# Tuning a nanobody against the sheet face of NapD

The binder covers a face of the Rhizobium chaperone NapD built mainly from beta strands. Valines, an isoleucine and aromatic side chains form a greasy surface there, bordered by glutamates, a histidine, a lysine and a glutamine. The binder is a nanobody (VHH) of 120 residues, which meets this face with its three CDR loops and part of its framework.

Target sequence: MVDAPAVWHISSAVVVAHPARAVEVAATIARFPDVEVHAVSGSKIVIVIEGERLGALGDRLIEISALAGVVSANMVFEQTMPQENTP

Starting binder: QVQLQESGGGLVQPGGSLRLSCAASGLTSTTVISSWYRQAPGKERELVATTISTGRSTQYADSVKGRFTISRDNAKNTVSLQMNSLKPEDTAVYYCNLNVISGGGSESYWGQGTQVTVSS

Structure prediction before any mutation:
């Protein structure tokens, strides 16, 4: 089977957490290697997620949404950058 | 109310350099992702370079890797594209694009574009 062309996914997402737990949740999220915490303000945590496969980004958001203190985690922006894959 | 002003385009010989800048005014929210796109006549707009506002992740289209460098000045809300070793195929209108988080959602702002022409 021929793989799809390689792309790099870069997305921003908003994670809503209980306000008393937002700093704690942000620290937990920051440990994921594919996630950068951009800002924490009240109940909202702005993150950037990136990687080679869109499914992996989605899986990470599901994992974040299941963390204690998280109300929701939603991707709000996405773009892709084609990458050359050399075997 | 939000306006992006691009500058730095022009006519240059092959092998030359240009530096594009994009200054944002009227922003009241946090810019998260900054990008440069380009569109040549008769072609679709393509993503050329992108960076997150922290600068920790920066990505380039393969056609410009090693020649172009995107950078961002968070204090001035400006994003720049240093273009070196320019080729005729880099001829296009270049657009800056900002992803901004506001009120739990995102907004995408575009500049009007600046022409880059690479010709001997």
């Amino acid at each position: 089977m021929v793989d799809a062309p390689a792309v790099w996914h870069i997305s921003s997402a908003v994670v809503v957490a209980h306000p008393a737990r937002a700093v704690e949740v942000a620290a937990t999220i920051a440990r994921f290697p594919d996630v950068e915490v951009h800002a924490v303000s009240g109940s909202k945590i702005v993150i950037v997620i990136e990687g080679e496969r869109l499914g992996a980004l989605g899986d990470r958001l599901i994992e974040i949404s299941a963390l204690a203190g998280v109300v929701s985690a939603n991707m709000v922006f996405e773009q892709t950058m084609p990458q050359e894959n050399t075997p | 109310q939000v306006q992006l002003q691009e500058s730095g385009g022009g006519l240059v010989q092959p092998g030359g350099s240009l530096r594009l800048s994009c200054a944002a005014s009227g922003l009241t929210s946090t810019t998260v992702i900054s990008s440069w796109y380009r569109q040549a006549p008769g072609k679709e707009r393509e993503l050329v370079a992108t960076t997150i506002s922290t600068g920790r992740s920066t990505q380039y289209a393969d056609s410009v890797k090693g020649r172009f460098t995107i950078s961002r000045d968070n204090a001035k809300n400006t994003v720049s594209l240093q273009m070196n070793s320019l080729k005729p195929e880099d001829t296009a209108v270049y657009y800056c694009n900002l992803n901004v988080i506001s009120g739990g959602g995102s907004e995408s702002y575009w500049g009007q574009g600046t022409q880059v022409t690479v010709s001997s």

Numbering runs sequentially along each chain and follows no antibody scheme. All structures and outcomes here come from computation, and none from experiment. Each trial makes one or two swaps in the running best, which at first is the starting binder.

## Trial 1: G104L

G104, in the binder's CDR3, only grazes target V14, K44 and V76. G104L leaves the predicted hold on the target tighter, and the swap is carried forward. The leucine adds a light touch on target V16, while binder T30 loses its contact with target H38. Extra cover for the valines may help, though such faint contacts hardly explain the gain.

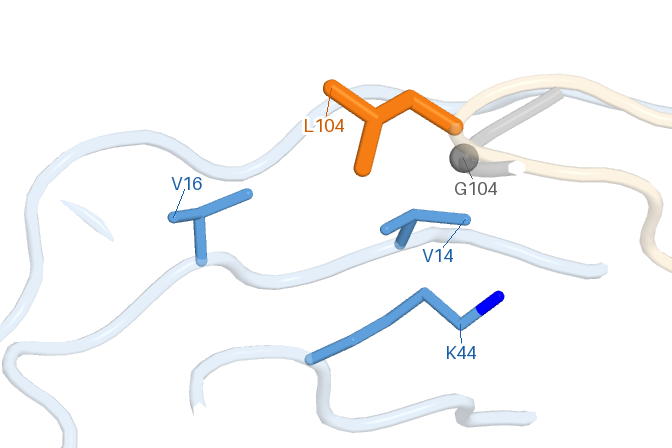
G104L near target V14, V16 and K44, with the old residue gray, the new one orange and the target's residues blue. These views use one predicted model apiece and draw its polar contacts as dashes; the text counts only contacts that most of the models share.

## Trial 2: S53A and S57T

In CDR2, S53 hydrogen-bonds to target H38 and S57 to target E50. Introducing S53A and S57T leaves the predicted affinity about unchanged, so the running best stays. The alanine gives up its bond, and the threonine bonds to target E36 instead of E50. Neither original bond seems indispensable, perhaps because position 57 still offers a hydroxyl to a glutamate.

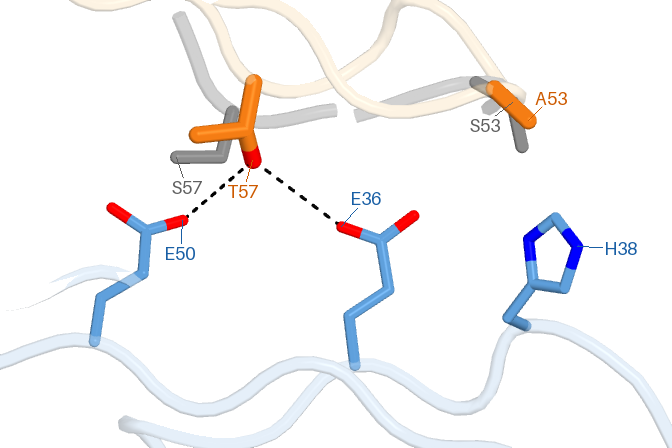
S57T and S53A with target E36, H38 and E50.

## Trial 3: Q59K and S106P

Q59 in CDR2 lies against target W8 and I10 and hydrogen-bonds to E50. S106 in CDR3 rests on target V76 and bonds to its backbone. Q59K with S106P is predicted to weaken binding and is dropped.

The lysine touches W8 and M81 but leaves I10 and E50. Proline touches V76 and F77 but cannot donate a hydrogen bond. Nearby, binder N99 trades target S12 for Q79, G103 loses its bond to target K44, and I101 replaces I33 against F77. This disturbance may be the cost, though either swap could be responsible.

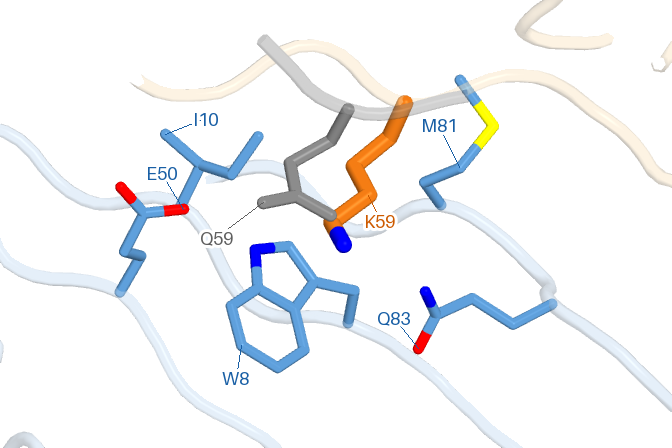
Q59K with target W8, I10, E50, M81 and Q83.

## Trial 4: Q59L

Q59L alone changes the glutamine that touches target W8, I10 and E50. The predicted outlook for binding is strongly negative, and the swap is discarded. The model cannot place this variant reliably. Leucine is branched and cannot hydrogen-bond, so the site may need a slender side chain with a neutral polar tip.

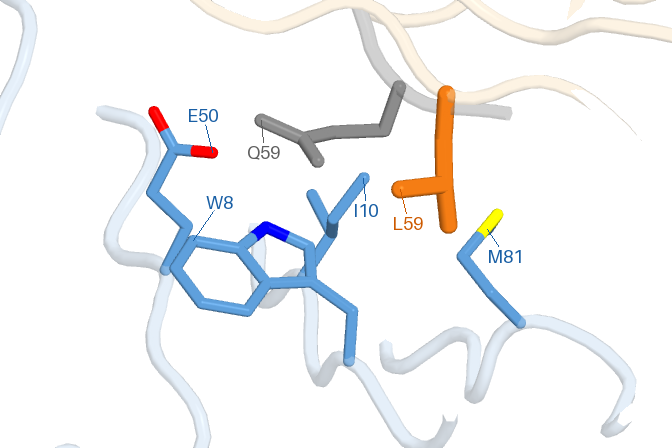
Q59L with target W8, I10, E50 and M81.

## Trial 5: S57A and S106T

S57A and S106T replace the serines bonded to target E50 and to the backbone of target V76. This variant's computed binding is far weaker than that of the running best, and no dependable complex emerges. Alanine removes a hydroxyl, while threonine adds a methyl close to the target's backbone. Either could be harmful, and neither is kept.

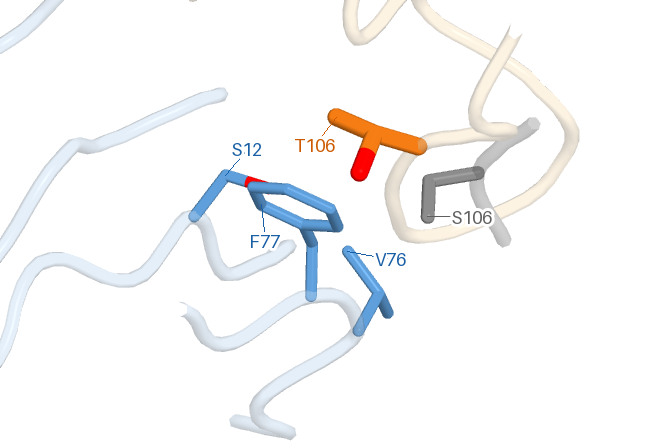
S106T, laid onto the earlier design's pose, with target S12, V76 and F77.

## Trial 6: I52K

I52 in CDR2 sits against target E36 and V48. The prediction classes I52K as roughly neutral for affinity, so isoleucine stays. The lysine keeps the V48 contact and forms salt bridges with E36 and E50. The price of pulling charged groups out of water may cancel what the bridges earn.

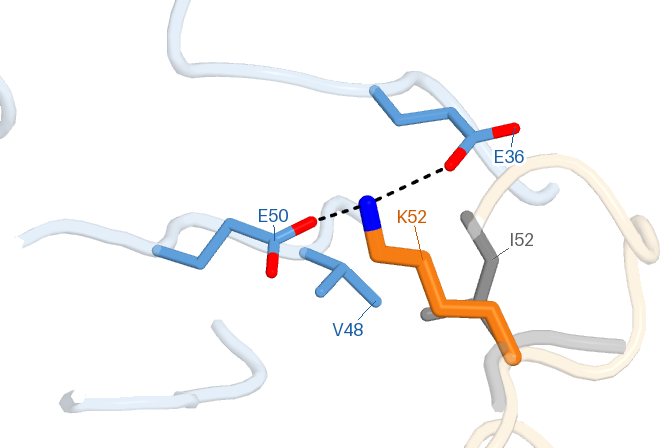
I52K with target E36, V48 and E50.

## Trial 7: I52Y

I52Y puts an aromatic ring in the same spot, beside target E36 and V48. It leaves the modelled hold far looser and is set aside. The binder's placement becomes uncertain. Since flexible lysine is tolerated, the rigid ring is probably the wrong shape for this space.

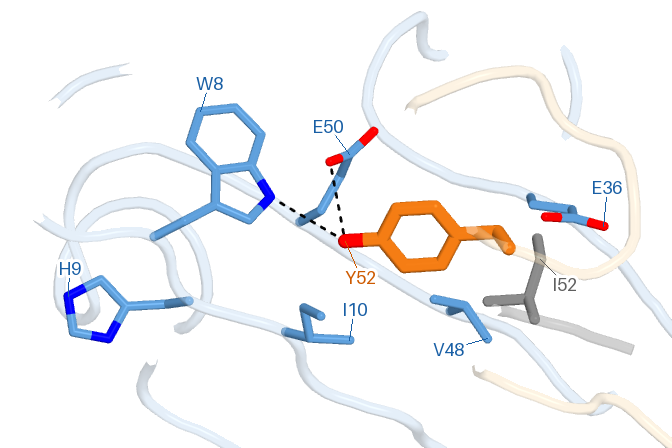
I52Y with target W8, I10, E36, V48 and E50.

## Trial 8: R56K

R56 in CDR2 leans on target E36 and forms a salt bridge with it. Introducing R56K leaves the expected affinity much the same, and arginine is retained. The lysine still touches E36 without the bridge, and binder T30 regains contact with target H38. The bridge appears to contribute little.

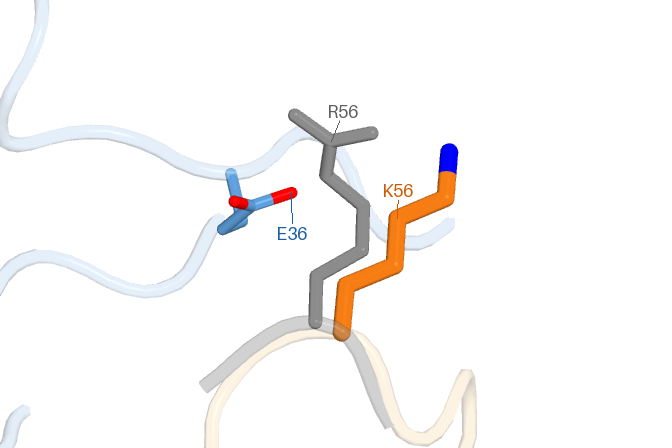
R56K beside target E36.

## Trial 9: T50A and L104Y

T50 in CDR2 touches target I10 and M81 and hydrogen-bonds to Q79, while L104 skims target V14, V16, K44 and V76. T50A with L104Y is predicted to weaken binding greatly, and both are dropped. There is no trustworthy model of the complex. Losing threonine's hydroxyl and methyl is a plausible cause, but so is the bulk of tyrosine.

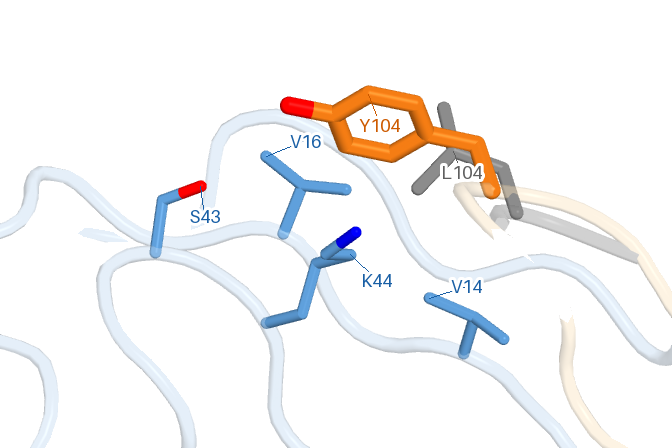
L104Y with target V14, V16, S43 and K44.

## Trial 10: T31D and R56S

T31 in CDR1 just brushes target H38, and R56 pairs with target E36. For T31D with R56S, the predicted outlook is about neutral, so nothing is carried forward. The aspartate also just brushes H38, and the serine scarcely reaches E36. Together with R56K, this suggests that position 56 needs neither charge nor length.

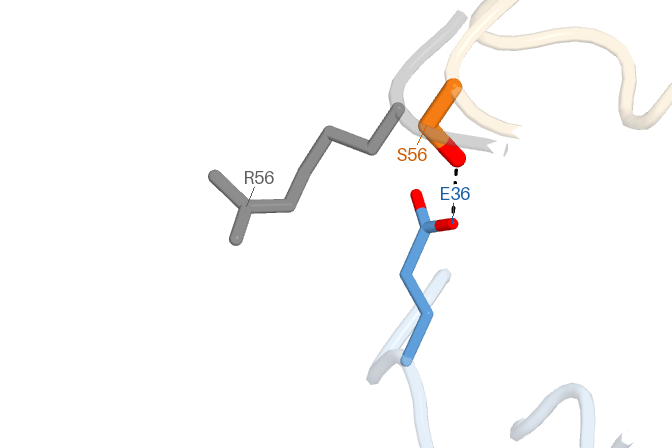
R56S beside target E36.

## Trial 11: S57N

S57N exchanges the hydroxyl bonded to target E50 for a larger amide. The variant's predicted binding is weaker than that of the running best, so serine stays. Its position on the target is unresolved. Polarity alone seems insufficient: of the variants at 57, only the one keeping a short hydroxyl side chain holds its ground.

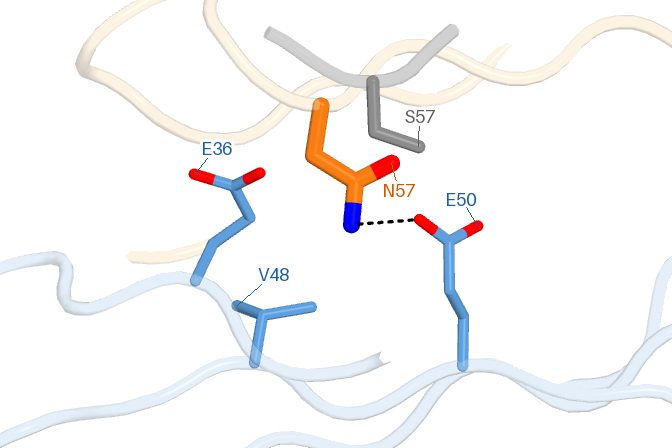
S57N with target E36, V48 and E50.

## Trial 12: I52L and T54I

I52 touches target E36 and V48, and its CDR2 neighbor T54 hydrogen-bonds to E36. I52L with T54I is classed, by prediction, as strongly affinity-reducing and is dropped. No convincing binding geometry is found. Isoleucine at 54 would put hydrocarbon where a carboxylate had a partner, although leucine's different branching at 52 could also be at fault.

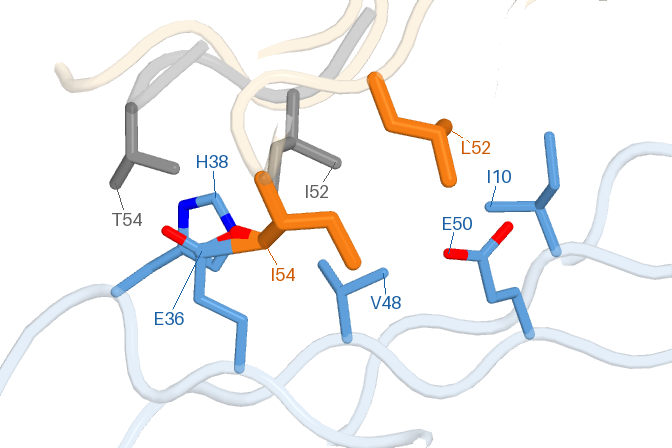
I52L and T54I with target I10, E36, H38, V48 and E50.

## Trial 13: S35Y and I101F

S35 in CDR1 hydrogen-bonds to target Q79, and I101 in CDR3 nestles against target V14 and V46. S35Y with I101F leaves the predicted hold much looser, and neither is kept. The model offers no firm placement. Both swaps bring rings into close-fitting sites, so crowding at one or both is a reasonable guess.

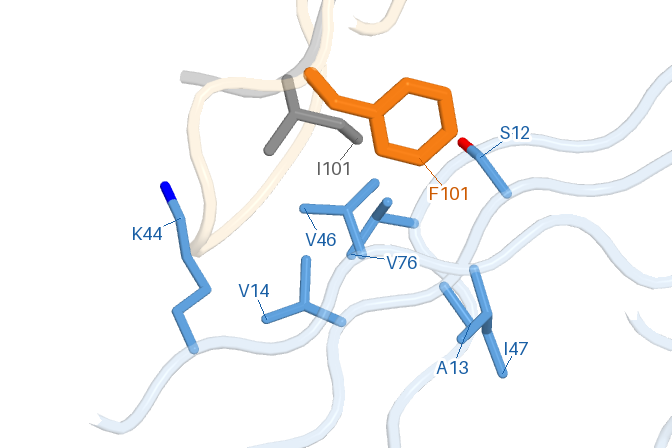
I101F, laid onto the earlier design's pose, with target S12, V14, K44, V46 and V76.

## Trial 14: V32M and L104F

V32 in CDR1 contacts target H38 and V46, while L104 lies lightly over the valines around target K44. Introducing V32M and L104F lowers the predicted affinity, so the running best stands. Methionine keeps valine's partners, and phenylalanine presses more fully on V16 and K44. These contacts do not explain the loss.

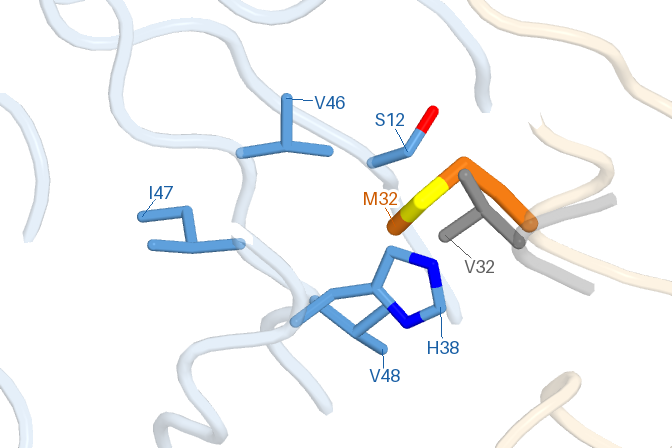
V32M with target S12, H38, V46, I47 and V48.

## Trial 15: T54S and G105S

T54 hydrogen-bonds to target E36, and G105 in CDR3 is only marginally in contact with target V76. T54S with G105S is predicted to strengthen binding, and the pair enters the running best. S54 keeps the bond, and S105 remains marginal. With contacts unchanged the cause is unclear, though replacing glycine may steady the loop.

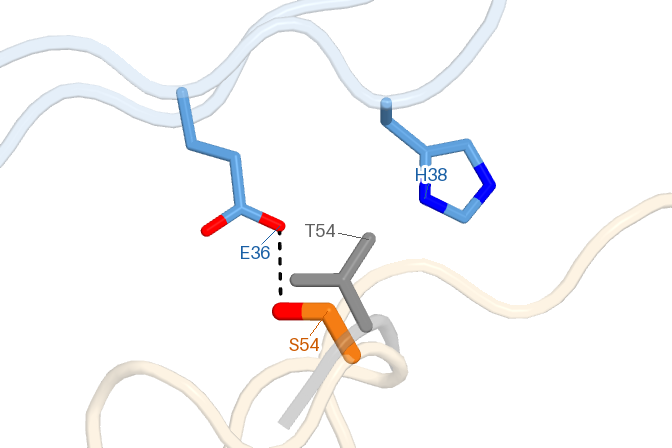
T54S with target E36 and H38.

## Trial 16: G103I and S106I

In CDR3, the backbone of G103 bonds to target K44, and S106 bonds to the backbone of target V76. The predicted outlook for G103I with S106I is sharply negative, and both are discarded. The complex cannot be modelled with confidence. Branched side chains may keep the loop from approaching closely enough for these bonds, but the two effects cannot be separated.

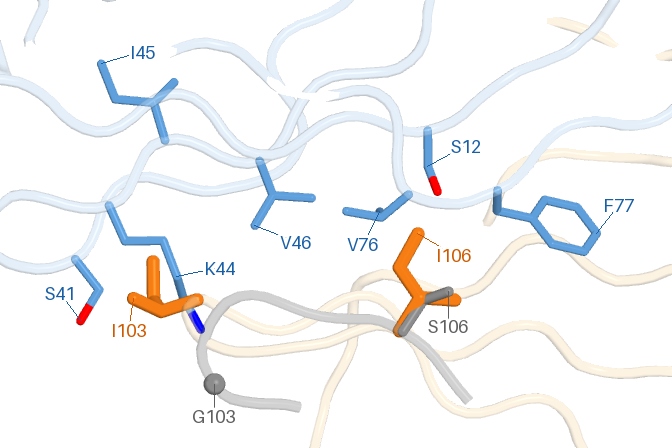
G103I and S106I, laid onto the earlier design's pose, with target S12, K44, V46, V76 and F77.

## Trial 17: T31P and S108T

T31 has only a glancing contact with target H38, as does CDR3's S108 with target F77. With T31P and S108T, computed binding is stronger than that of the running best, and both are kept.

T108 now rests against F77, plausibly through its added methyl. P31 itself hardly meets H38, but its neighbors gain: T30 makes a backbone hydrogen bond to H38, V32 reaches target S12 and I33 reaches target I10. Proline may hold CDR1 in a useful shape, though the credit belongs to the pair.

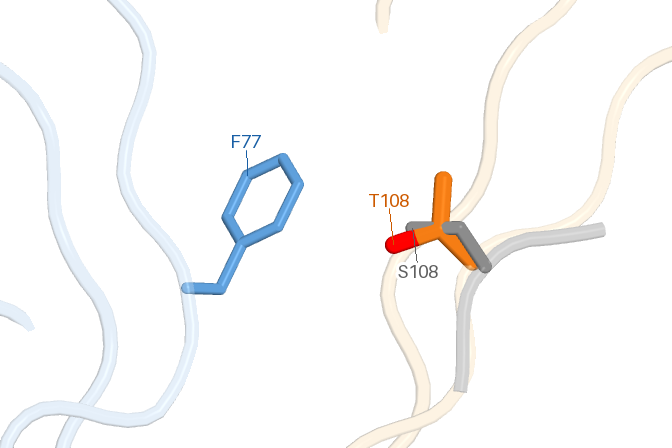
S108T beside target F77.

## What the target asks of a binder

The overall best design carries T31P, T54S, G104L, G105S and S108T. It is predicted to bind far better than the start, with a confidently modelled interface.

Final binder: QVQLQESGGGLVQPGGSLRLSCAASGLTSTPVISSWYRQAPGKERELVATTISSGRSTQYADSVKGRFTISRDNAKNTVSLQMNSLKPEDTAVYYCNLNVISGLSSETYWGQGTQVTVSS

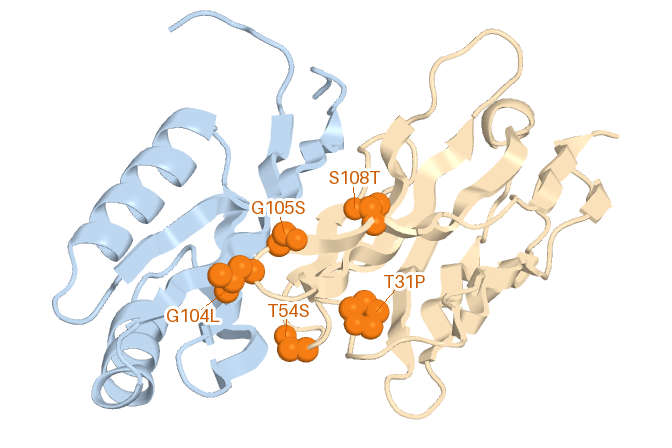
The final complex, with the target pale blue, the binder pale orange and the side chains that differ from the start as orange spheres.

The predictions favor medium-sized, nonaromatic side chains over the greasy strands: binder I33 on target I10 and F77, I52 on V48, I101 on V14 and V46, L104 on V16 and T108 on F77. Binder Q59 covers target W8 and I10 and is best left as glutamine.

Along the polar border, they favor short hydroxyl side chains, with binder S54 and S57 facing target E36 and E50, and S106 meeting the backbone of V76. Binder S35, Y37 and T50 bond to target Q79, N99 to S12, and the backbone of G103 to K44, although none of these binder residues is tested alone.

The modelled gains come from modest swaps at lightly engaged positions, or from swaps that preserve a bond. Salt bridges at 52 and 56 bring no evident advantage. The predictions argue against tyrosine at 52, asparagine at 57 and leucine at 59. They also suggest caution with new aromatic rings and with replacing G103 or S106, though that evidence comes largely from paired swaps.